# A nanobody against a Thermincola antibiotic biosynthesis monooxygenase

The target is an antibiotic biosynthesis monooxygenase from Thermincola, or possibly one domain of it: MIISIGRLVFKPGMEAKGLETVFENSALGAEQKGCLEATVLQNLDNPAEVLLISKWQDQVSYSNAITNLKRDPKARRLFLKVLPQLEKQPTYASYKILPT

The starting binder is a nanobody: EVQLQASGGGLVQAGGSLRLSCAASGRIALIGSAAWFRQAPGKEREFVTAIRWLSGSTSYTDSVKGRFTISRDNAKNTVYLEMNSLKPEDTAVYYCATRETYSADLRLPESEYDYWGQGTQVTVSS

The two are predicted to dock like this:
């Protein structure tokens, strides 16, 4: 299992419109094969900052999902819609769950 | 906060039909899902069916497959349960619930749902 964390920061005044776009985009991503869990978080101290957190069965399923989304016309339109709402480029990182 | 209002219950003869509605106040989370549970007298609340808001993907408990249909209208923040070929064993209080996060398993225990309606009584006479 792996966890993906995406970080988005909206431009001032774009938070509500940006969240609307992110909710639809994240739901499309979450329904990709191999996604186990997914949620959208907003920073309590900075409502312009959002985290997209998802748990995936493995790295391959996550990589396949990204490839499928890049080729999906609806996902591409949503991505192009969200870009002008962002203060900066989104960042994504994948994490291995460590035993505790 | 989301508030859920379930309606459409009543008394019906075996073999009859009912349509339940559950309207949500506020924003639905498209990543999430809605479900119907039921509780018969003296029994635990049990899963009946669920639907994903975005895709419309569904899951049904075996005892209702082919007889019950769940649907949603995202514009109205509403989920429906069409119940056909009703049996006396379908007699219960029916509860709607919503979940704001995604899980790959659409059939989840009641503890996994975030908001609940007050329920609507369905009574099926023989």
């Amino acid at each position: 299992m792996i966890i993906s964390i995406g970080r988005l920061v909206f431009k001032p005044g774009m938070e509500a419109k940006g969240l609307e776009t992110v909710f639809e985009n994240s739901a499309l991503g979450a329904e990709q094969k191999g996604c186990l869990e997914a949620t959208v978080l907003q920073n309590l101290d900075n409502p312009a900052e959002v985290l997209l957190i998802s748990k995936w069965q493995d790295q391959v399923s996550y990589s396949n999902a990204i490839t499928n989304l890049k080729r999906d016309p609806k996902a591409r339109r949503l991505f192009l819609k969200v870009l002008p709402q962002l203060e900066k480029q989104p960042t994504y990182a994948s994490y291995k769950i460590l035993p505790t | 906060e989301v508030q859920l209002q379930a309606s459409g219950g009543g008394l019906v003869q075996a073999g009859g039909s009912l349509r339940l509605s559950c309207a949500a106040s506020g924003r639905i989370a498209l990543i999430g899902s809605a479900a119907w549970f039921r509780q018969a007298p003296g029994k635990e609340r049990e899963f009946v069916t669920a639907i994903r808001w975005l895709s419309g993907s569904t899951s049904y408990t075996d005892s209702v497959k082919g007889r019950f249909t769940i649907s949603r209208d995202n514009a109205k923040n509403t989920v429906y349960l069409e119940m056909n070929s009703l049996k006396p064993e379908d007699t219960a209080v029916y509860y709607c619930a919503t979940r704001e996060t995604y899980s790959a398993d659409l059939r989840l225990p009641e503890s996994e749902y975030d908001y609940w309606g007050q329920g609507t009584q369905v009574t099926v006479s023989s």

The site on the target runs from a helical face (F23, E24, S26, A27, A30 and E31), through a loop at C35, into a strand from L36 to T39. The nanobody's CDR1 and CDR2 lie against the helix, while CDR3 follows the strand and reaches back to the helix. Nanobody residues are numbered sequentially along the chain.

All structures and effects on binding described here are computed, and none is measured. Each mutant is made from, and compared with, the best design so far, which we call the reference.

## CDR2 and CDR3 around the helix

The first mutation, L54A, shortens a CDR2 leucine that rests against A27 and L28 of the target. It is predicted to stabilize the complex, and the mutant becomes the reference. The alanine only grazes target A27 and E31, so the gain comes with less contact. Perhaps leucine crowds the helix, and a methyl group lets the loop settle more comfortably.

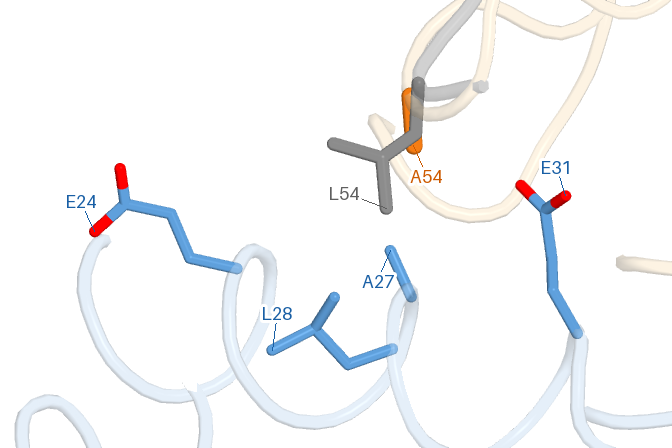
L54A near target E24, A27, L28 and E31, with the old side chain gray, the new one orange and the target's residues blue. The close-ups each come from a single predicted structure, whose polar contacts are dashed; the text counts only contacts that most of the models share.

Y102W enlarges a CDR3 tyrosine that lies between helix and strand, against target A30, E31 and C35 through A38. The tyrosine hydrogen-bonds to the backbone of A30, and its main chain pairs with that of A38. The modelled interaction gets weaker. Tryptophan keeps the packing and main-chain pairing and makes a hydrogen bond to E31, but the bond to A30 is gone, and the binder's I31 also loses touch with A30. The indole probably fills the space without reproducing the placement of the tyrosine hydroxyl.

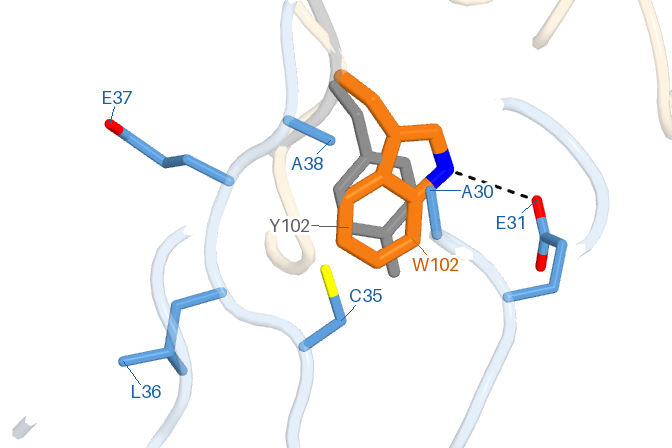
Y102W among target A30, E31 and C35 through A38.

Back in CDR2, S55 hydrogen-bonds to target E31 through both its backbone and its side chain. Replacing it with tryptophan, S55W, is predicted to be severely damaging. The mutant cannot be placed reliably on the target, so there are no new contacts to read. A bulky ring is presumably a poor substitute for a small hydroxyl close to a carboxylate.

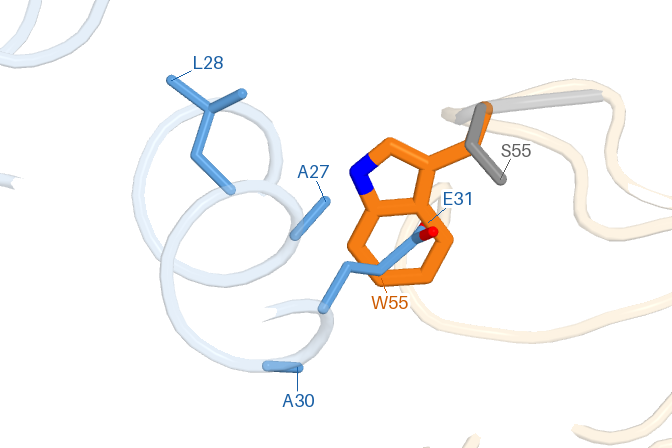
S55W laid onto the earlier design's pose, beside target A27, L28, A30 and E31.

S103G removes the side chain of a CDR3 serine that only brushes target L36. This mutant ranks far worse. Glycine makes faint contact with L36 and E37, which does little to explain so large a loss. Position 103 lies between the binder's Y102 and A104, both of which pair with the target strand through their backbones, and extra flexibility there may make that pairing costlier.

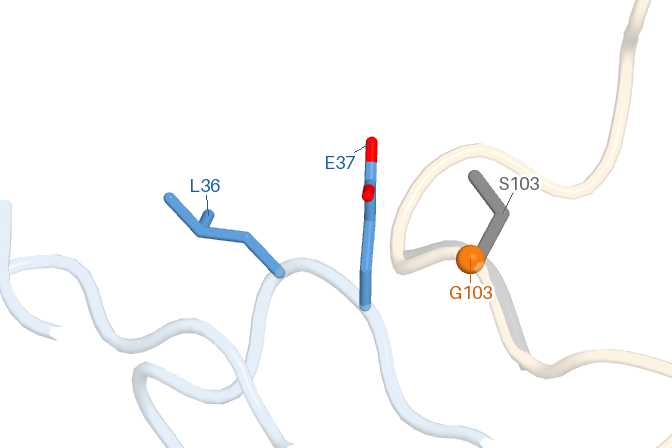
S103G beside target L36 and E37.

The CDR2 arginine R52 is only just in contact with target E31. R52Y is predicted to be tolerated, with essentially no change, and is not carried forward. The tyrosine lies more fully against E31, but that packing brings no evident benefit. Nor does the arginine's positive charge seem to contribute much, despite the nearby acid.

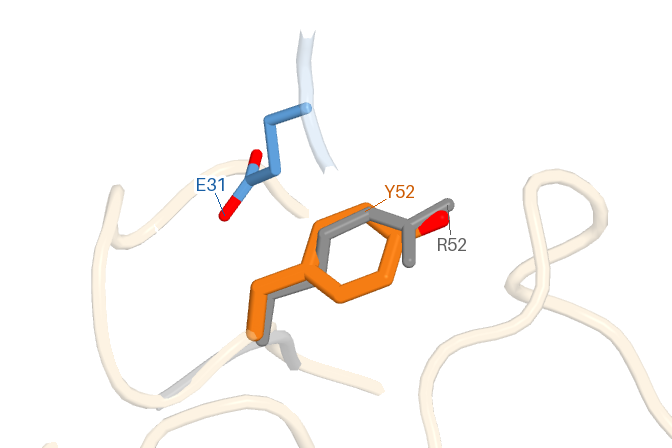
R52Y next to target E31.

## The T39 and F23 side of the site

T101A strips the hydroxyl and a methyl from the CDR3 threonine that sits against target T39. The mutant ranks about level with the reference, which stays as it is. Alanine still contacts T39, and the binder's A29 in CDR1 now meets target F23. A small side chain is apparently enough here.

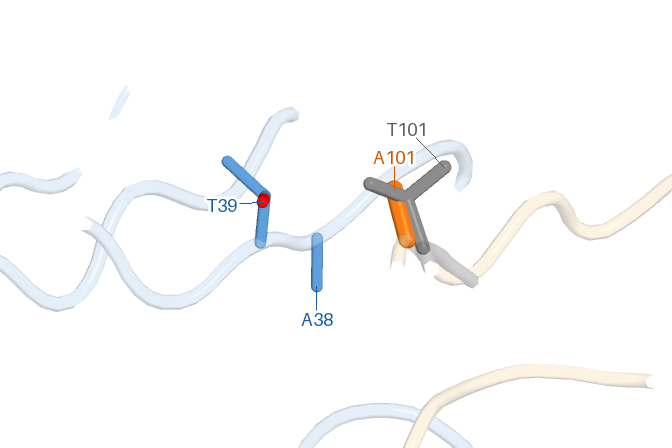
T101A beside target A38 and T39.

In CDR1, L30 leans on F23 and E24 of the target helix. The mutation L30W is expected to hurt. Tryptophan holds on to F23 but loses E24. Although an aromatic partner for phenylalanine is chemically reasonable, the rigid indole seems to follow this stretch of helix less well than leucine does.

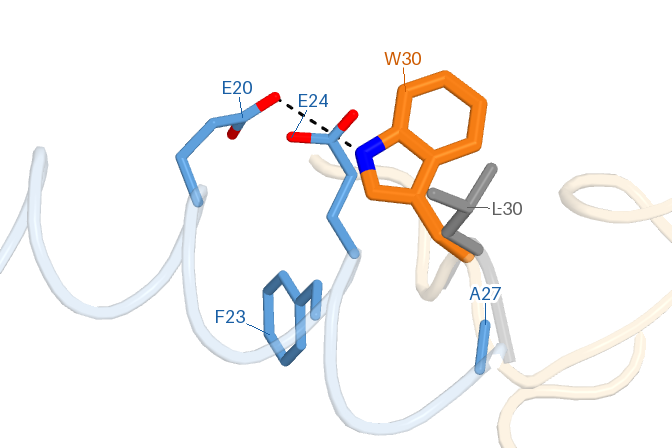
L30W near target E20, F23, E24 and A27.

T101S returns to the threonine against target T39, this time removing only its methyl. The change is predicted to be advantageous, and the reference now carries both L54A and T101S. Serine keeps the T39 contact, and the binder's A29 again reaches target F23. That added contact cannot be the whole explanation, since the alanine mutant has it too. Losing the branch while keeping the hydroxyl may be what suits this position, although no new hydrogen bond to the target appears.

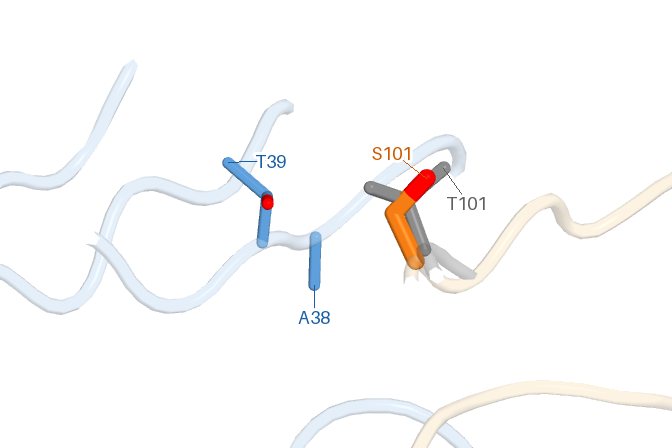
T101S beside target A38 and T39.

## The junction of helix and strand

Y102L puts a branched aliphatic side chain in place of the binder tyrosine that spans target A30 to A38 and bonds to the A30 backbone. It is predicted to destabilize the complex greatly, and no dependable binding mode emerges. Leucine is hydrophobic, but it lacks the tyrosine's reach, flat face and hydroxyl, so greasiness alone appears insufficient.

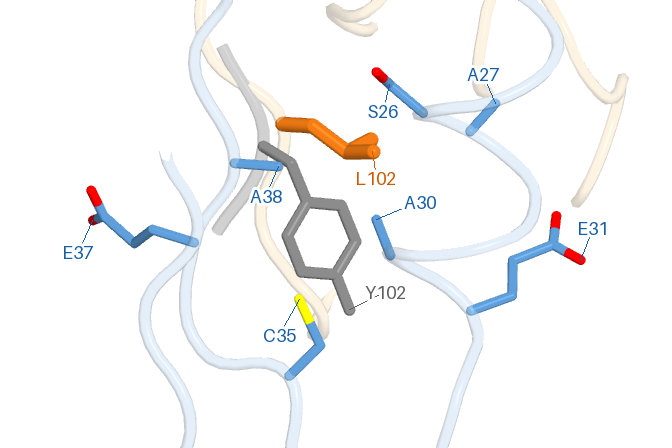
Y102L with target S26, A27, A30, E31, C35, E37 and A38.

Y102M offers a longer, more flexible hydrophobic chain for the same tyrosine contacts across helix and strand. The modelled interaction gets much weaker. Methionine retains the main-chain pairing with target A38 and touches A30, C35, E37 and A38, but loses E31, L36 and the hydrogen bond to A30. This suggests that backbone pairing cannot make up for a side chain that covers only part of the junction.

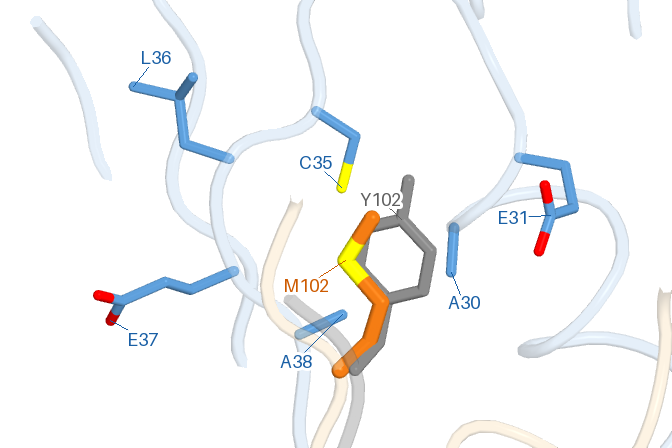
Y102M among target A30, E31 and C35 through A38.

## CDR2 facing E31

S57R places a positive charge on a CDR2 position whose serine makes only glancing contact with target E31. The mutant ranks worse. The new arginine does form a salt bridge with E31, as does the binder's R52, and S55 now presses against that glutamate. Elsewhere, however, binder L30 loses target E24, S101 loses T39, and Y102 loses E31. The likely reading is that engaging the charge shifts the interface, at a cost that exposed salt bridges do not repay.

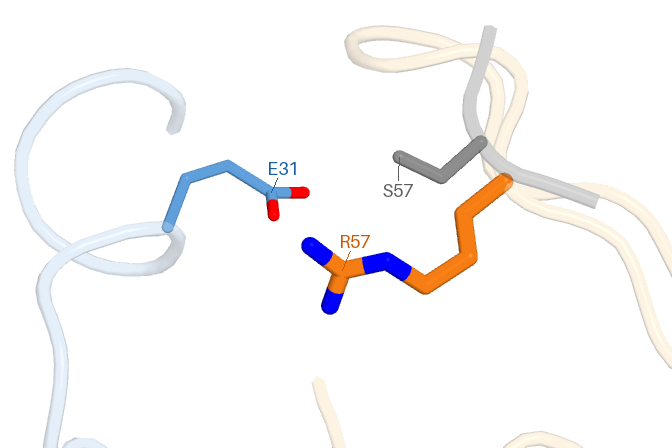
S57R next to target E31.

S55T adds a methyl to the binder serine that hydrogen-bonds to target E31. Even this modest change is predicted to be damaging. Threonine rests against E31 without the hydrogen bond, and the binder's Y102 loses its own contact with that residue. Taken with the tryptophan result, this suggests that position 55 has little spare room and needs its hydroxyl precisely oriented.

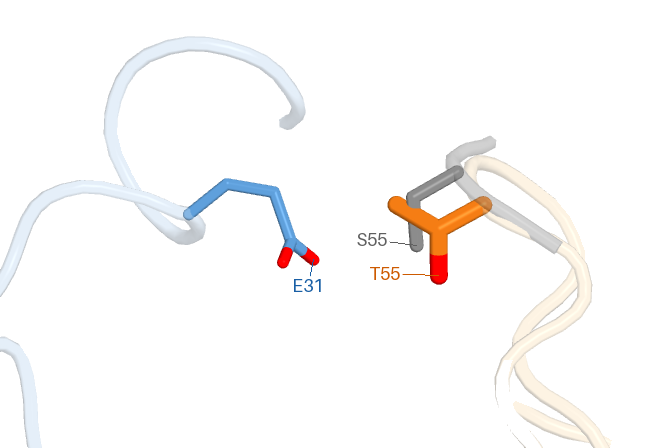
S55T next to target E31.

## CDR3 along the strand

Y102N exchanges the binder tyrosine, with its broad packing and its bond to the target A30 backbone, for a short amide. This is expected to hurt badly. The prediction does not settle on a trustworthy complex. Asparagine can donate a hydrogen bond, but it is probably too short to reach the same partner and too small to cover the surrounding surface.

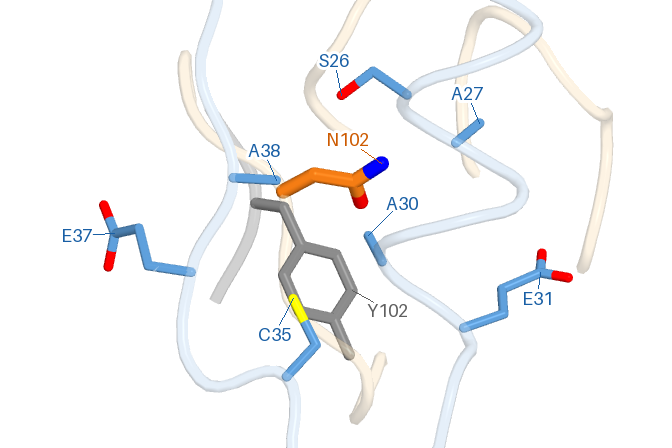
Y102N with target S26, A27, A30, E31, C35, E37 and A38.

The binder's A104 touches target L36 and forms a backbone-to-backbone hydrogen bond with it. A104S is predicted to be neutral, and alanine stays in the reference. Serine preserves both interactions. That fits a position working mainly through its main chain, where an added hydroxyl has little to do.

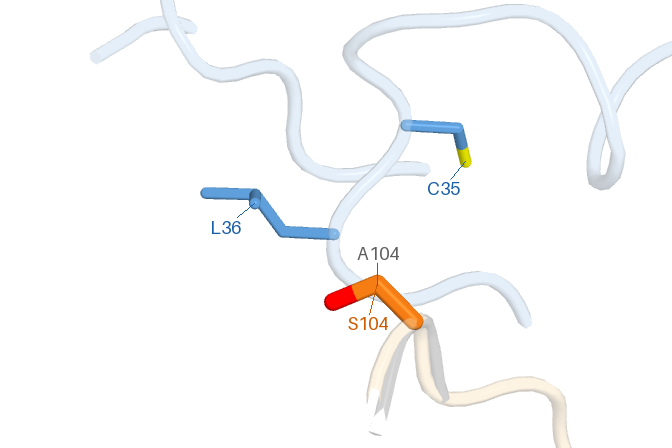
A104S beside target C35 and L36.

One residue earlier in the binder, S103 now skims both L36 and E37 of the target. With S103N the modelled interaction is about as strong as before, and the mutation is not kept. Asparagine makes the same marginal contacts. Given the glycine result, it seems that having a side chain matters here, but it need not be serine's.

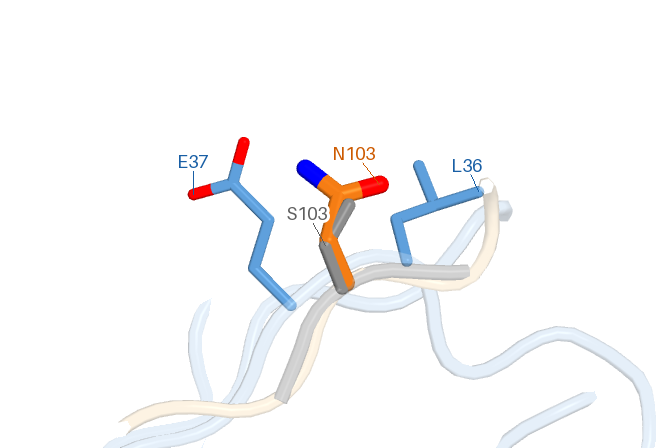
S103N beside target L36 and E37.

Y102R replaces the binder tyrosine lying against target A30, E31 and C35 through A38 with a long cationic side chain. The mutant ranks far worse, and its position on the target is too uncertain to interpret. The acids E31 and E37 are close by, but charge complementarity apparently cannot stand in for the ring and its hydroxyl.

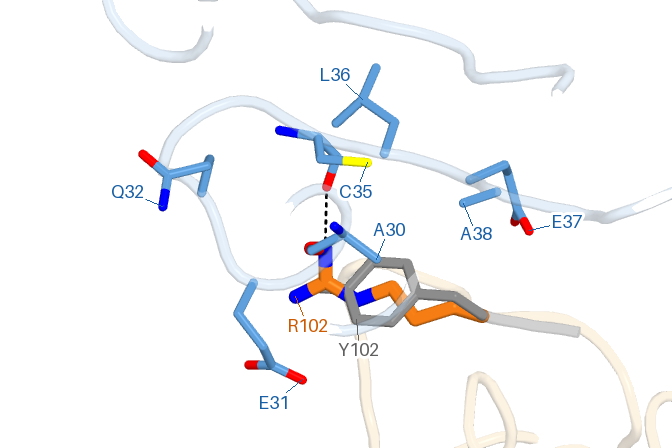
Y102R with target A30, E31, Q32 and C35 through A38.

## Flanking positions in CDR1 and CDR3

The binder's R27 lies against target F23 in the starting design, but only grazes it in the current reference. R27K is predicted to be tolerated, with no real gain, so arginine remains. The lysine makes a faint contact with target A16 instead. Both side chains seem to be peripheral to the interface.

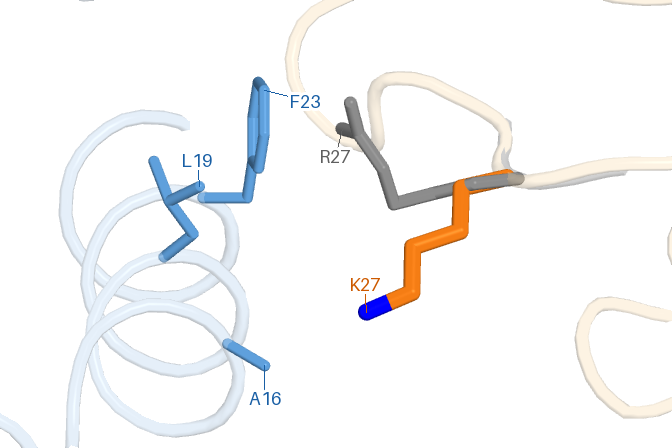
R27K near target A16, L19 and F23.

S103V introduces a branched hydrophobic residue where the binder's serine lightly meets target L36 and E37. It is predicted to destabilize the complex. Valine's own contacts are just as slight, while binder R52 comes to rest against target E31 and binder A29 loses target F23. With asparagine tolerated and glycine strongly disfavored, the likeliest inference is that position 103 influences the shape of CDR3, and that branching next to the backbone disturbs it.

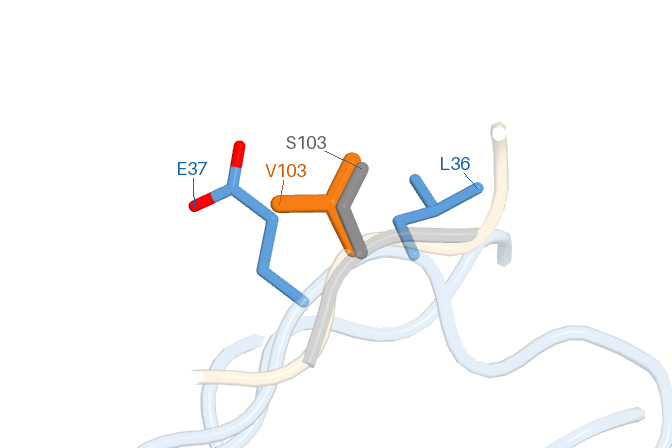
S103V beside target L36 and E37.

## The resulting complex

The best design overall carries L54A and T101S: EVQLQASGGGLVQAGGSLRLSCAASGRIALIGSAAWFRQAPGKEREFVTAIRWASGSTSYTDSVKGRFTISRDNAKNTVYLEMNSLKPEDTAVYYCATRESYSADLRLPESEYDYWGQGTQVTVSS

It ranks far better than the starting nanobody, and its interface is predicted with confidence. Both retained mutations make a side chain smaller.

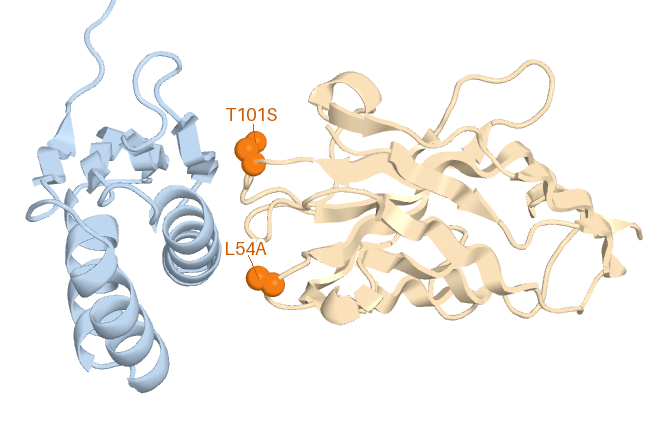
The whole final complex, with the target pale blue, the binder pale orange and the side chains that differ from the start shown as orange spheres.

## What this target wants from a binder

Above all, the predictions favor tyrosine at binder position 102, covering the junction of helix and strand and hydrogen-bonding to the backbone of target A30. Tryptophan is the least damaging substitute, while the aliphatic, amide and charged replacements all fare far worse. The main chain at binder positions 102 and 104 pairs with target A38 and L36, and either alanine or serine serves at 104. Between them, position 103 does best with serine or asparagine, and should avoid valine and especially glycine.

Along the helix, the modelled interface uses binder A29, L30 and I31 to cover target F23, E24, S26 and A30, though of these only position 30 is tested, where leucine outranks tryptophan. Target E31 is best met by the small hydroxyl of binder S55, with alanine preferred to leucine at 54. Against target T39, serine is the favored residue at 101.

The predictions discourage extra bulk at binder positions 30 and 55, and an arginine at 57 reaching for target E31. Here, a new salt bridge or a larger side chain is not expected to help if it disturbs the contacts already in place.